Mutating a nanobody against a head decoration protein

The target is a head decoration protein from Desulfovibrionaceae, or possibly one domain of it: MPLEHKIYDAPELLGELLLFEINPAYSRESVTLKTPATSLPMGTLIVENADGTFQAWTPTDTDVAGILLRDVPASPSNTDAPALRRGALVSTFMLKWPADTAEEKKKAALAALETIGIIAR

The binder is a nanobody, which starts from this sequence: EVQLVESGGGLVQAGGSLRLSCAASGFTVSDNIMGWYRQAPGKQRVVVASILTEKFIYYPDSVKGRFTISRDNAKNTVYLQMNSLKPEDTAVYYCAKYNYGPGGYHPHWGQGTQVTVSS

Backbone model:
């Protein structure tokens, strides 16, 4: 007989982030994250590196290439993960930003997302 | 209240063209994700065009190159230009506005307009 159960709400988080997409085969891709130095939560913005791998967006980046669709643990190895790349509407509330990101940088990143067909509301 | 009124359907021979119109009221088409869907008898309603922004438009492979979605913001109207029509394009065509809000997302549909492509 279990004594008590912990309440988990993690299984519903994708539906809170991803409000609309044209279809998953078009909007999503598996991307290779280059040796992620820290754990990256679902909703983290990503950028594409010159070698075709991806990494977390930082406020110094002028582009955005997508949004992670699952939590990714830190790893000394390259890690494949599903990412939203185009053709979708996401909740601004569910996006994850580096600590102390200025509001102007967030607005610029959201504008960059719109250029690849990802609208945040 | 949101209203979508489709028009321009009809009977056309294979290889022909039609332009569908969707007159919108109660909202601004340029501020919204808009789409065209079709439903053949006994089939699911499927997307044939979506316009997310002026720079981001989606077509499935089955209609790419033949169908063009556009909008006229001054008339608050969305169009679907359909060229090189085939009998398999026969369906009821629906204009859709995508809603998002506290209760989740759900599309608003028009009444639909019948397109029949004869062989």
């Amino acid at each position: 007989m279990p004594l008590e159960h912990k309440i988990y709400d993690a299984p519903e988080l994708l539906g809170e982030l991803l409000l609309f997409e044209i279809n998953p085969a078009y909007s999503r891709e598996s991307v290779t994250l280059k040796t992620p130095a820290t754990s990256l939560p679902m909703g983290t913005l990503i950028v594409e590196n010159a070698d075709g791998t991806f990494q977390a967006w930082t406020p110094t980046d002028t582009d955005v290439a997508g949004i992670l669709l699952r939590d990714v643990p830190a790893s000394p190895s390259n890690t494949d993960a599903p990412a939203l790349r185009r053709g979708a509407l996401v909740s601004t509330f569910m996006l994850k930003w580096p600590a102390d990101t200025a509001e102007e940088k967030k607005k610029a990143a959201l504008a960059a997302l719109e250029t690849i067909g990802i609208i945040a509301r | 209240e949101v209203q979508l009124v489709e028009s321009g359907g009809g009977l056309v021979q294979a290889g022909g063209s039609l332009r569908l119109s969707c007159a919108a009221s109660g909202f601004t088409v340029s501020d919204n994700i808009m789409g065209w869907y079709r439903q053949a008898p006994g089939k699911q309603r499927v997307v044939v065009a979506s316009i997310l922004t002026e720079k981001f438009i989606y077509y499935p492979d089955s209609v790419k190159g033949r169908f063009t979605i556009s909008r006229d913001n001054a008339k608050n109207t969305v169009y679907l230009q359909m060229n090189s029509l085939k009998p398999e394009d026969t369906a009821v065509y629906y204009c859709a506005k995508y809603n998002y809000g506290p209760g989740g997302y759900h599309p608003h549909w028009g009444q639909g307009t019948q397109v029949t492509v004869s062989s």

Residues are numbered sequentially along each chain, not by an antibody scheme. At the binding site, the target's strands supply Leu19, Phe20, Ala88, Leu89, Ile119 and Arg121. Its loops add Ile22, Asn23, Arg86, Gly87 and Gly117, and its helices add Tyr26, Glu114, Thr115 and Ile116. The nanobody meets this largely hydrophobic surface with its three binding loops, CDR1, CDR2 and CDR3.

Every structure and binding outcome here is a computed prediction, not a laboratory measurement. A script makes each candidate by mutating the best design so far, called the parent sequence.

Does p.Tyr58Ala improve complementarity at the interface? No, predicted binding worsens greatly. In the parent sequence, Tyr58 of CDR2 rests against the target's Ile22 and Tyr26. With alanine there, the nanobody cannot be placed on the target with confidence. A methyl group has little of a ring's reach, so the likely cause is lost packing against both residues.

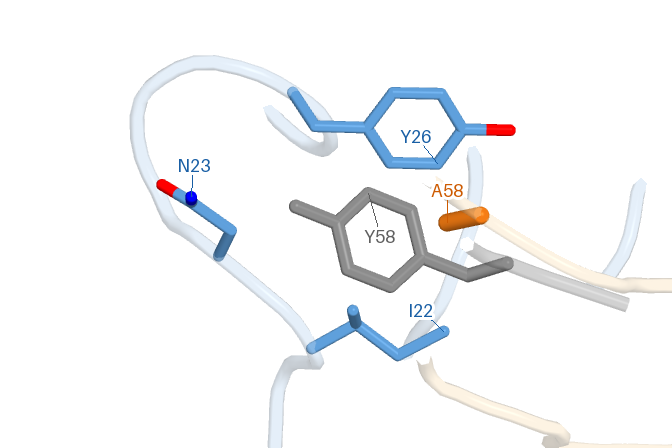
The p.Tyr58Ala mutation, with the old side chain in gray, the new one in orange, and target residues Ile22, Asn23 and Tyr26 in blue. Each close-up shows one of several predicted models, with close polar atoms joined by dashes; some don't hold up in repeat predictions, and the text doesn't count them.

How does p.Ser30Gly change affinity for the target? By prediction, it probably leaves it unchanged. Neither serine nor glycine at this CDR1 position keeps a lasting contact with the target, so there seems little to lose. The binder's Phe56 slips away from the target's Arg86, at no evident cost.

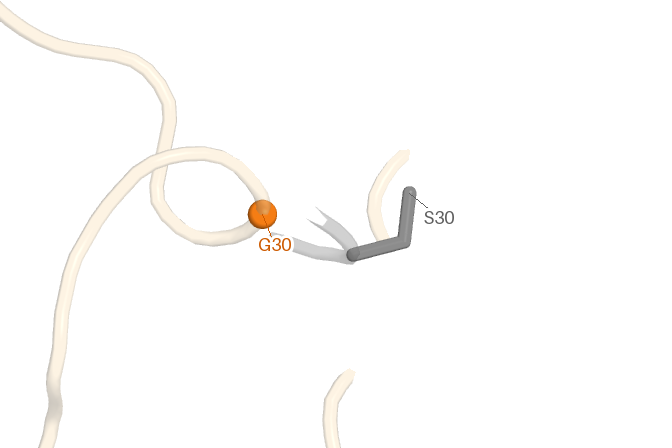
The p.Ser30Gly mutation, with no target residue near enough to draw.

Is p.Tyr105Asn deleterious to binding? No, it is predicted to be about neutral. Tyr105 in CDR3 touches the target's Leu19 and Phe20, while the smaller, polar asparagine reaches only Phe20. The ring appears dispensable, but with no gain the parent sequence stays as it is.

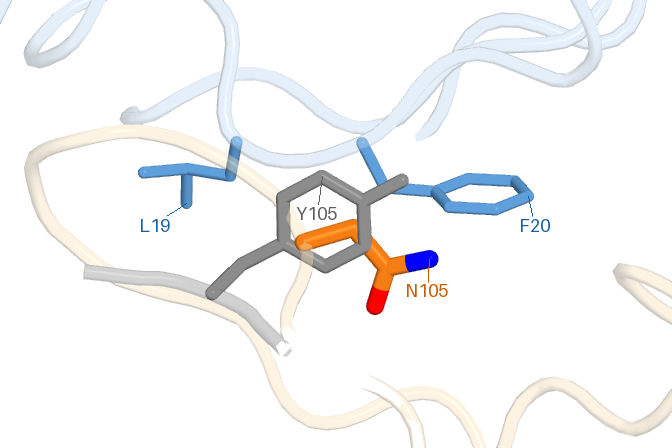
The p.Tyr105Asn mutation beside target Leu19 and Phe20, with the old binder laid onto the new pose.

Is it correct to say that a candidate with p.Leu52Phe and p.Tyr105Ser outperforms the parent sequence? Yes, it is predicted to bind better, and both mutations are carried forward. Leu52 in CDR2 touches the target's Ile22 and Gly87. Phenylalanine keeps those and also reaches Phe20, Ala88 and Ile119. In CDR3, Ser105 retains the target's Phe20 and gives up Leu19. A broad ring covering more hydrophobic surface is a plausible source of the gain, though neither mutation is tested alone.

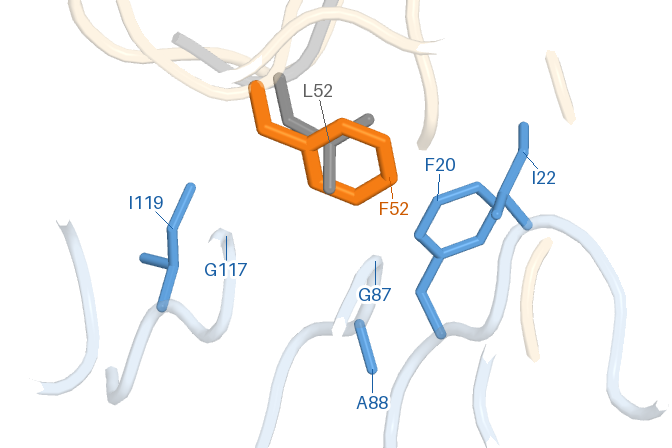
The p.Leu52Phe mutation among target Phe20, Ile22, Gly87, Ala88 and Ile119.

What is the expected affinity change for p.Phe56Trp? An increase, and this candidate becomes the parent sequence. Both rings at this CDR2 position lie against the target's Tyr26, Arg86, Gly87, Ile116 and Gly117. Tryptophan, whose ring carries an NH donor that phenylalanine lacks, also forms a hydrogen bond to the backbone of Ile116. Adding that bond while preserving the packing probably explains the improvement.

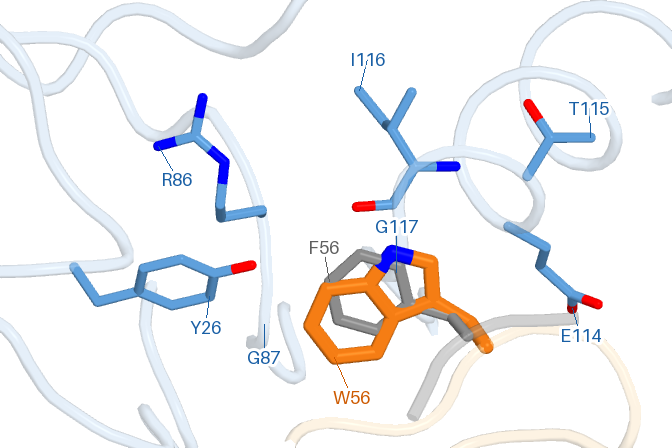
The p.Phe56Trp mutation with target Tyr26, Arg86, Gly87, Ile116 and Gly117.

Do p.Thr53His and p.Ser105Tyr together improve the fit to the target? No, modelled binding becomes much worse. In the parent sequence, Thr53 of CDR2 touches the target's Ile119 and Ser105 touches its Phe20, but this candidate has no reliable bound structure. Tyrosine at 105 is tolerated in the starting design, so suspicion falls on the bulkier histidine at 53, without proof.

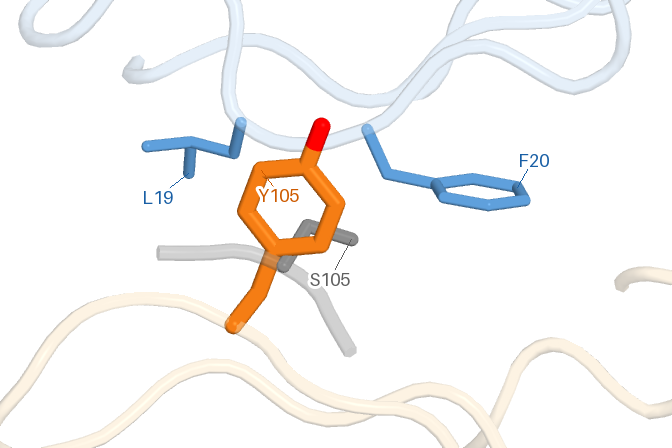
The p.Ser105Tyr mutation near target Leu19 and Phe20, with the candidate laid onto the earlier design's pose.

How do p.Ile33Leu and p.Trp56Thr change affinity? They are predicted to lower it sharply. Ile33 in CDR1 normally sits against the target's Phe20 and Ile119, and after the two mutations no convincing complex emerges. Threonine is probably too short to replace the packing and hydrogen bond of the binder's Trp56, and leucine's different branching may add to the damage.

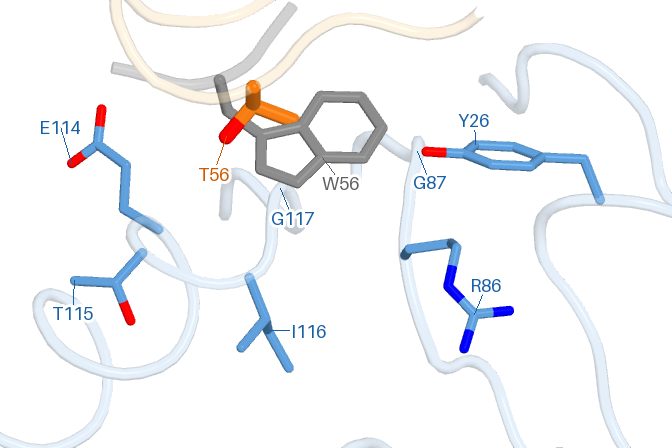
The p.Trp56Thr mutation facing target Tyr26, Arg86, Gly87, Ile116 and Gly117.

Is the combination of p.Phe52Tyr and p.Tyr98Ile deleterious to binding? Yes, severely so in the prediction. The binder's Phe52 and its CDR3 residue Tyr98 both contact the target's Phe20 and Ile22 in the parent sequence, whereas the candidate's placement is uncertain. A hydroxyl at 52 could be costly to bury among hydrophobic neighbors, or isoleucine could fit poorly at 98. The two effects cannot be separated.

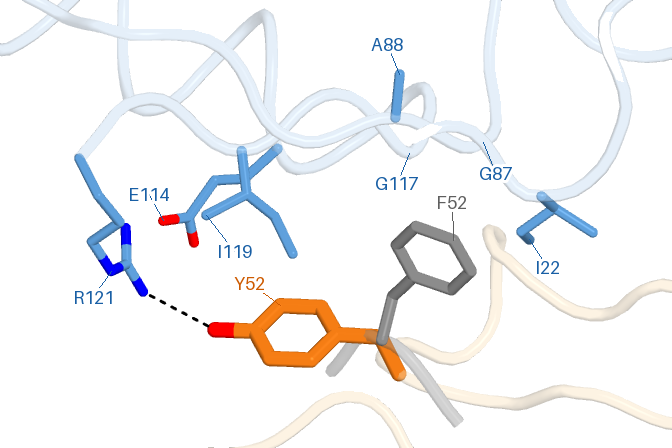
The p.Phe52Tyr mutation among target Ile22, Gly87, Ala88, Gly117 and Ile119.

Is it correct to say that p.Ser50Ile with p.Tyr58Thr outperforms the parent sequence? No, its computed binding falls far short. Both CDR2 residues ordinarily touch the target's Ile22, with Tyr58 also meeting the target's Tyr26, and the candidate finds no dependable binding position. Losing the ring at 58 could be enough, as the alanine candidate suggests, though isoleucine may also crowd position 50.

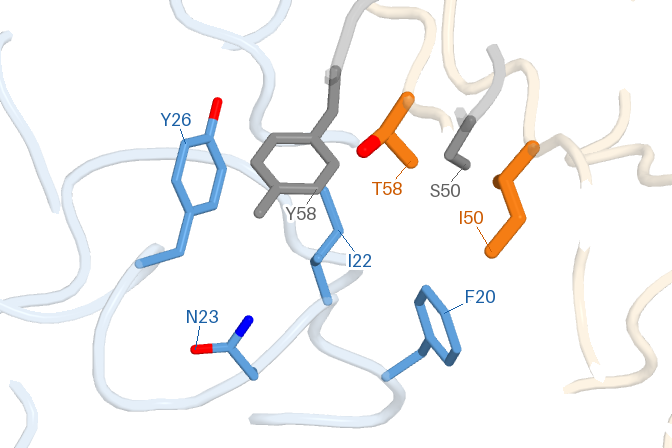
The p.Ser50Ile and p.Tyr58Thr mutations with target Phe20, Ile22, Asn23 and Tyr26.

What is the expected affinity change for p.Tyr98Val? A large increase, and the mutation joins the parent sequence. Tyrosine touches the target's Phe20 and Ile22, while valine touches only Phe20. Meanwhile Val47, in the nanobody's framework, gains a contact with the target's Ile22. A compact side chain at 98 may let the surfaces settle together more comfortably, although these modest contact changes do not fully explain so large a gain.

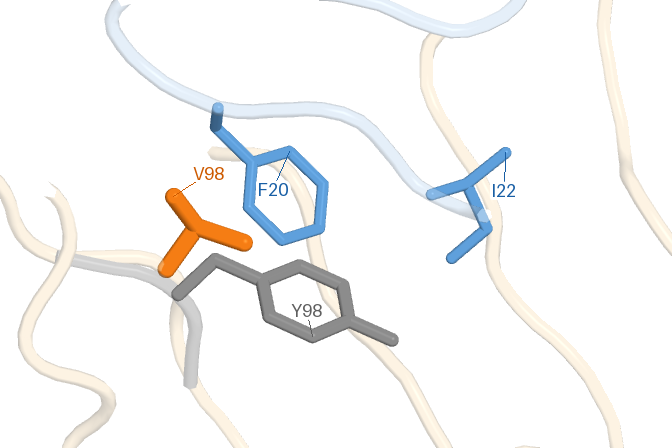
The p.Tyr98Val mutation beside target Phe20 and Ile22.

Does p.Trp56Ser improve complementarity with the target? No, binding is predicted to be far weaker. Serine only grazes the target's Tyr26, Gly87, Ile116 and Gly117, and the backbone hydrogen bond is gone. The binder's Phe52 and Thr53 also lose hold of the target's Ile119, which suggests that tryptophan helps seat the rest of CDR2. A new hydrogen bond from binder Tyr58 to target Asn23 does not make up the loss.

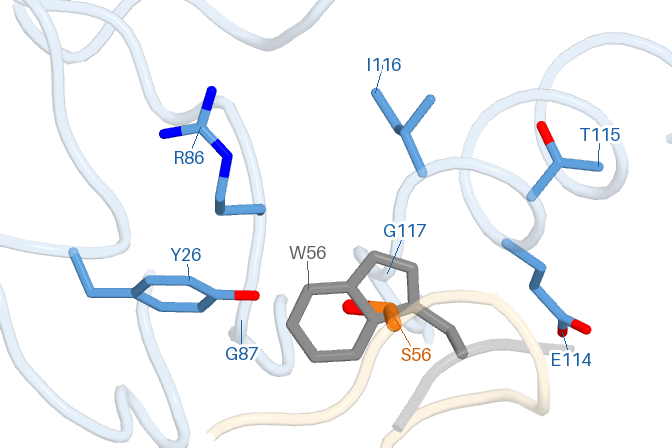
The p.Trp56Ser mutation with target Tyr26, Arg86, Gly87, Ile116 and Gly117.

How does p.Ser50Trp change affinity for the target? It probably lowers it a great deal, by prediction. The binder's small Ser50 fits against the target's Ile22, which binder residues 47, 52 and 58 also touch. With tryptophan there is no trustworthy bound arrangement, most likely because this crowded spot has no room for a double ring.

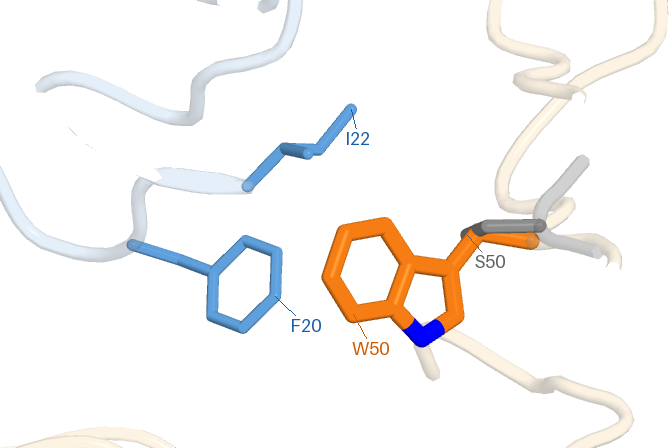
The p.Ser50Trp mutation next to target Phe20 and Ile22.

Is pairing p.Val98Tyr with p.Ser105Thr deleterious to binding? Yes, predicted binding declines. Both CDR3 positions still touch the target's Phe20, and threonine even adds a hydrogen bond to the backbone of the target's Leu19. Undoing the favorable valine at 98 is the likelier cause, though threonine is not tested alone. An extra hydrogen bond does not guarantee a better design.

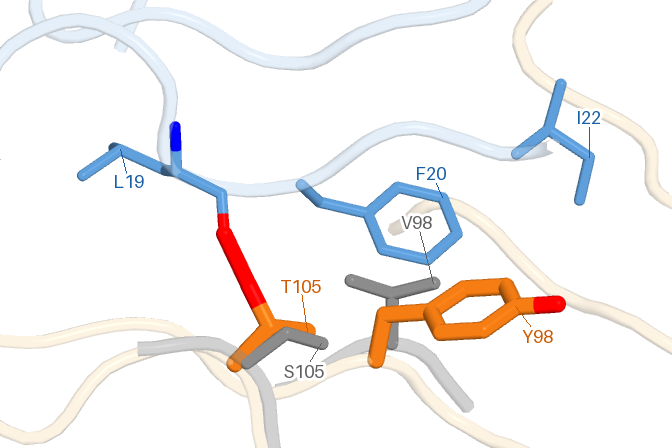
The p.Val98Tyr and p.Ser105Thr mutations with target Leu19, Phe20 and Ile22.

Is it correct to say that p.Tyr58Ala with p.Val98Ile outperforms the parent sequence? No, it is predicted to underperform by a wide margin. The binder loses the ring that lies against the target's Ile22 and Tyr26, gains bulk beside the target's Phe20, and can no longer be positioned reliably. Alanine at 58 is already very damaging alone in the starting design, so this says little about isoleucine at 98.

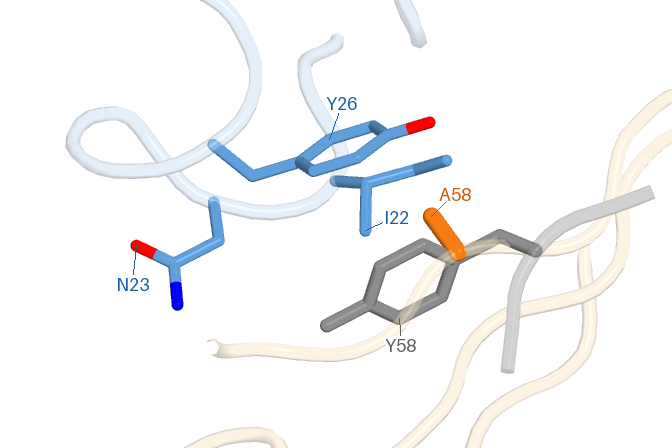
The p.Tyr58Ala mutation near target Ile22, Asn23 and Tyr26.

What is the expected affinity change for p.Gly104Ala? None to speak of, so the parent sequence keeps its glycine. Either residue at this CDR3 position merely brushes the target's Leu19. Elsewhere, binder Tyr58 gains a hydrogen bond to target Asn23, and binder Ser105 loses contact with target Phe20. These shifts may be minor or may offset each other.

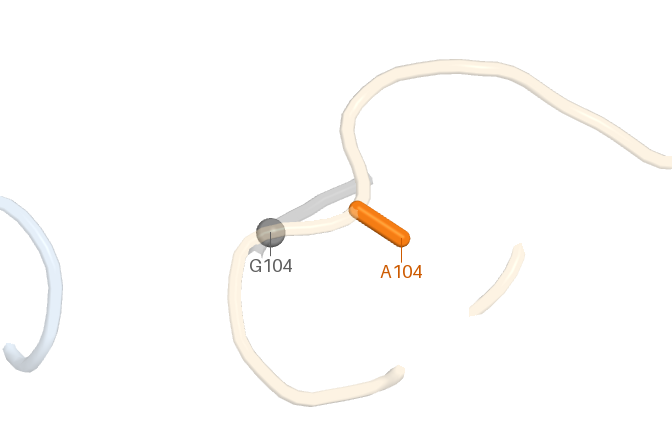
The p.Gly104Ala mutation, with no target residue close enough to show.

Does p.Trp56Tyr improve complementarity at the interface? No, computed binding worsens. Tyrosine stays against the target's Ile116 and Gly117 and forms a hydrogen bond to its Tyr26. However, it gives up the packing on Arg86 and Gly87 and the bond to the Ile116 backbone. The setback is smaller than with serine, consistent with a single ring doing part of tryptophan's job.

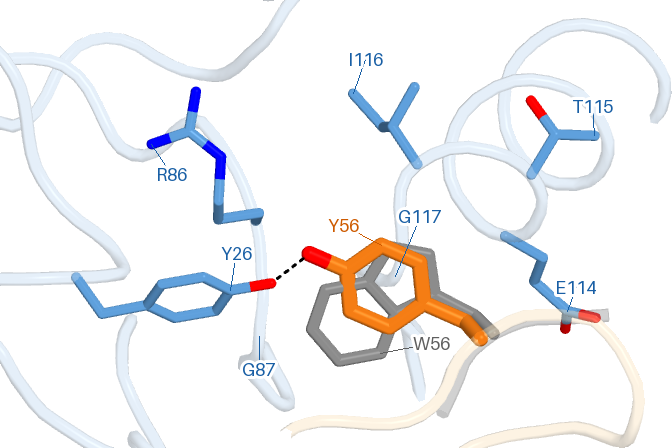
The p.Trp56Tyr mutation facing target Tyr26, Arg86, Gly87, Ile116 and Gly117.

How do p.Phe52His and p.Trp56Tyr together change affinity? They are expected to lower it steeply. No credible complex remains from which to read new contacts. Because tyrosine at 56 alone does less harm, histidine at 52 appears to add to the loss. Its smaller, polar ring is probably a poor substitute for phenylalanine against the target's Phe20, Ile22 and Ile119.

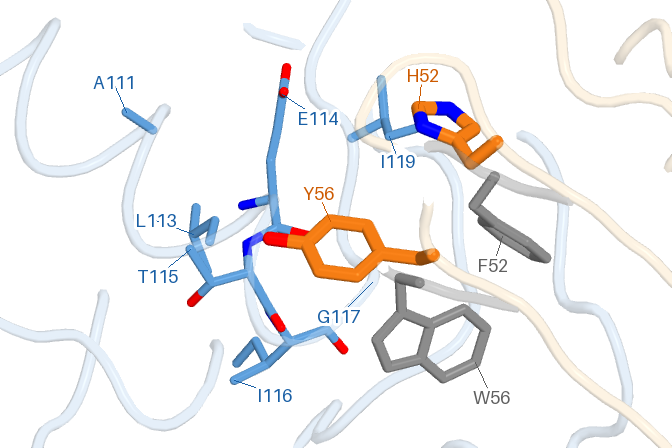
The p.Phe52His and p.Trp56Tyr mutations near target Glu114, Ile116, Gly117 and Ile119, with the candidate laid onto the earlier design's pose.

Is p.Phe52Arg deleterious to binding? Yes, it is predicted to be highly deleterious. The binder's Phe52 nestles among the target's Phe20, Ile22, Gly87, Ala88 and Ile119, and with arginine the nanobody has no well-defined place on the target. None of those neighbors offers a negative charge, so burying a positive one here is probably expensive.

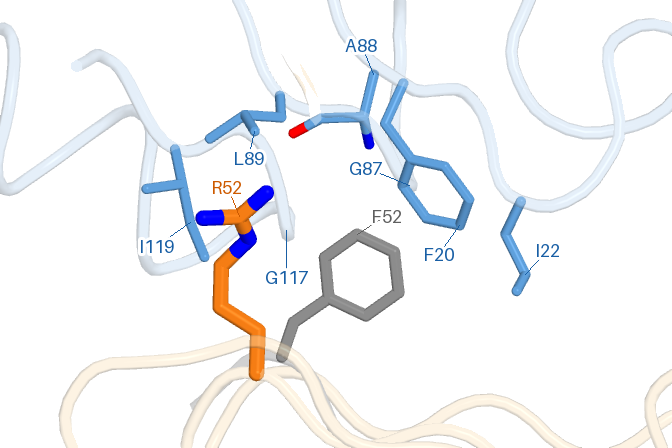
The p.Phe52Arg mutation among target Phe20, Ile22, Gly87, Ala88 and Ile119, with the candidate laid onto the earlier design's pose.

Is it correct to say that p.Thr53Lys with p.Val98Phe outperforms the parent sequence? No, its modelled binding is far poorer. The binder's Thr53 and Val98 sit against the target's Ile119 and Phe20 respectively, and replacing both leaves the complex too uncertain to interpret. Lysine brings length and charge to a hydrophobic contact, while phenylalanine restores a tyrosine-like bulk at 98. Either or both could be responsible.

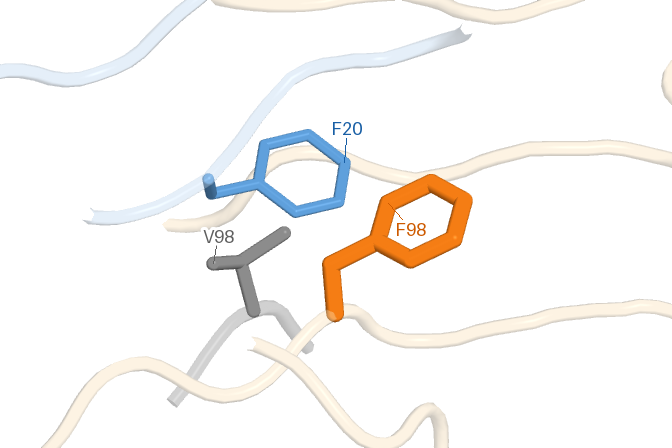
The p.Val98Phe mutation beside target Phe20.

The best design overall carries p.Leu52Phe, p.Phe56Trp, p.Tyr98Val and p.Tyr105Ser. It is predicted to bind far better than the starting nanobody, and its interface is modelled with confidence.

Its sequence is: EVQLVESGGGLVQAGGSLRLSCAASGFTVSDNIMGWYRQAPGKQRVVVASIFTEKWIYYPDSVKGRFTISRDNAKNTVYLQMNSLKPEDTAVYYCAKVNYGPGGSHPHWGQGTQVTVSS

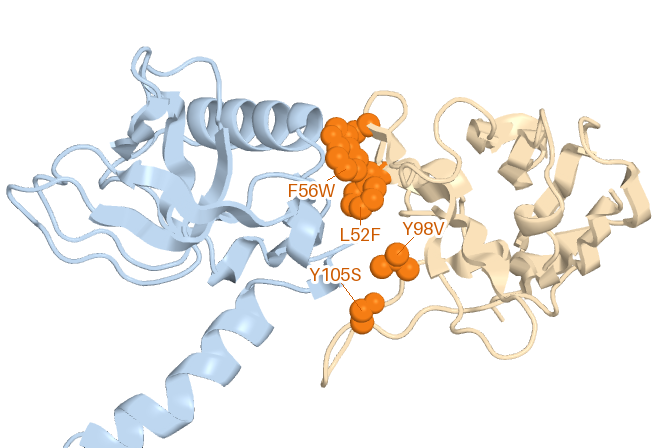
The whole final complex, with the target in pale blue, the binder in pale orange, and side chains that differ from the start as orange spheres.

For this target, the predictions favor a binder built around three aromatic residues in CDR2. Position 52 does best with phenylalanine, a nonpolar ring spanning the target's Phe20, Ile22 and Ile119. Position 56 does best with tryptophan, which combines broad packing with a hydrogen bond to the backbone of the target's Ile116. Position 58 favors keeping tyrosine against the target's Ile22 and Tyr26.

Around those rings, the predictions favor compact side chains: serine at 50, valine at 98 and, on weaker evidence, threonine at 53. The binder's Ile33, Val47 and Tyr100 extend the hydrophobic contact, and its Asp31 backbone forms a hydrogen bond to the target's Arg121, though none of these is tested alone. Binder positions 30, 104 and 105 tolerate the single mutations tried. The things to avoid are charge or added polarity at 52, small side chains at 56 or 58, and bulky rings at 50 or 98.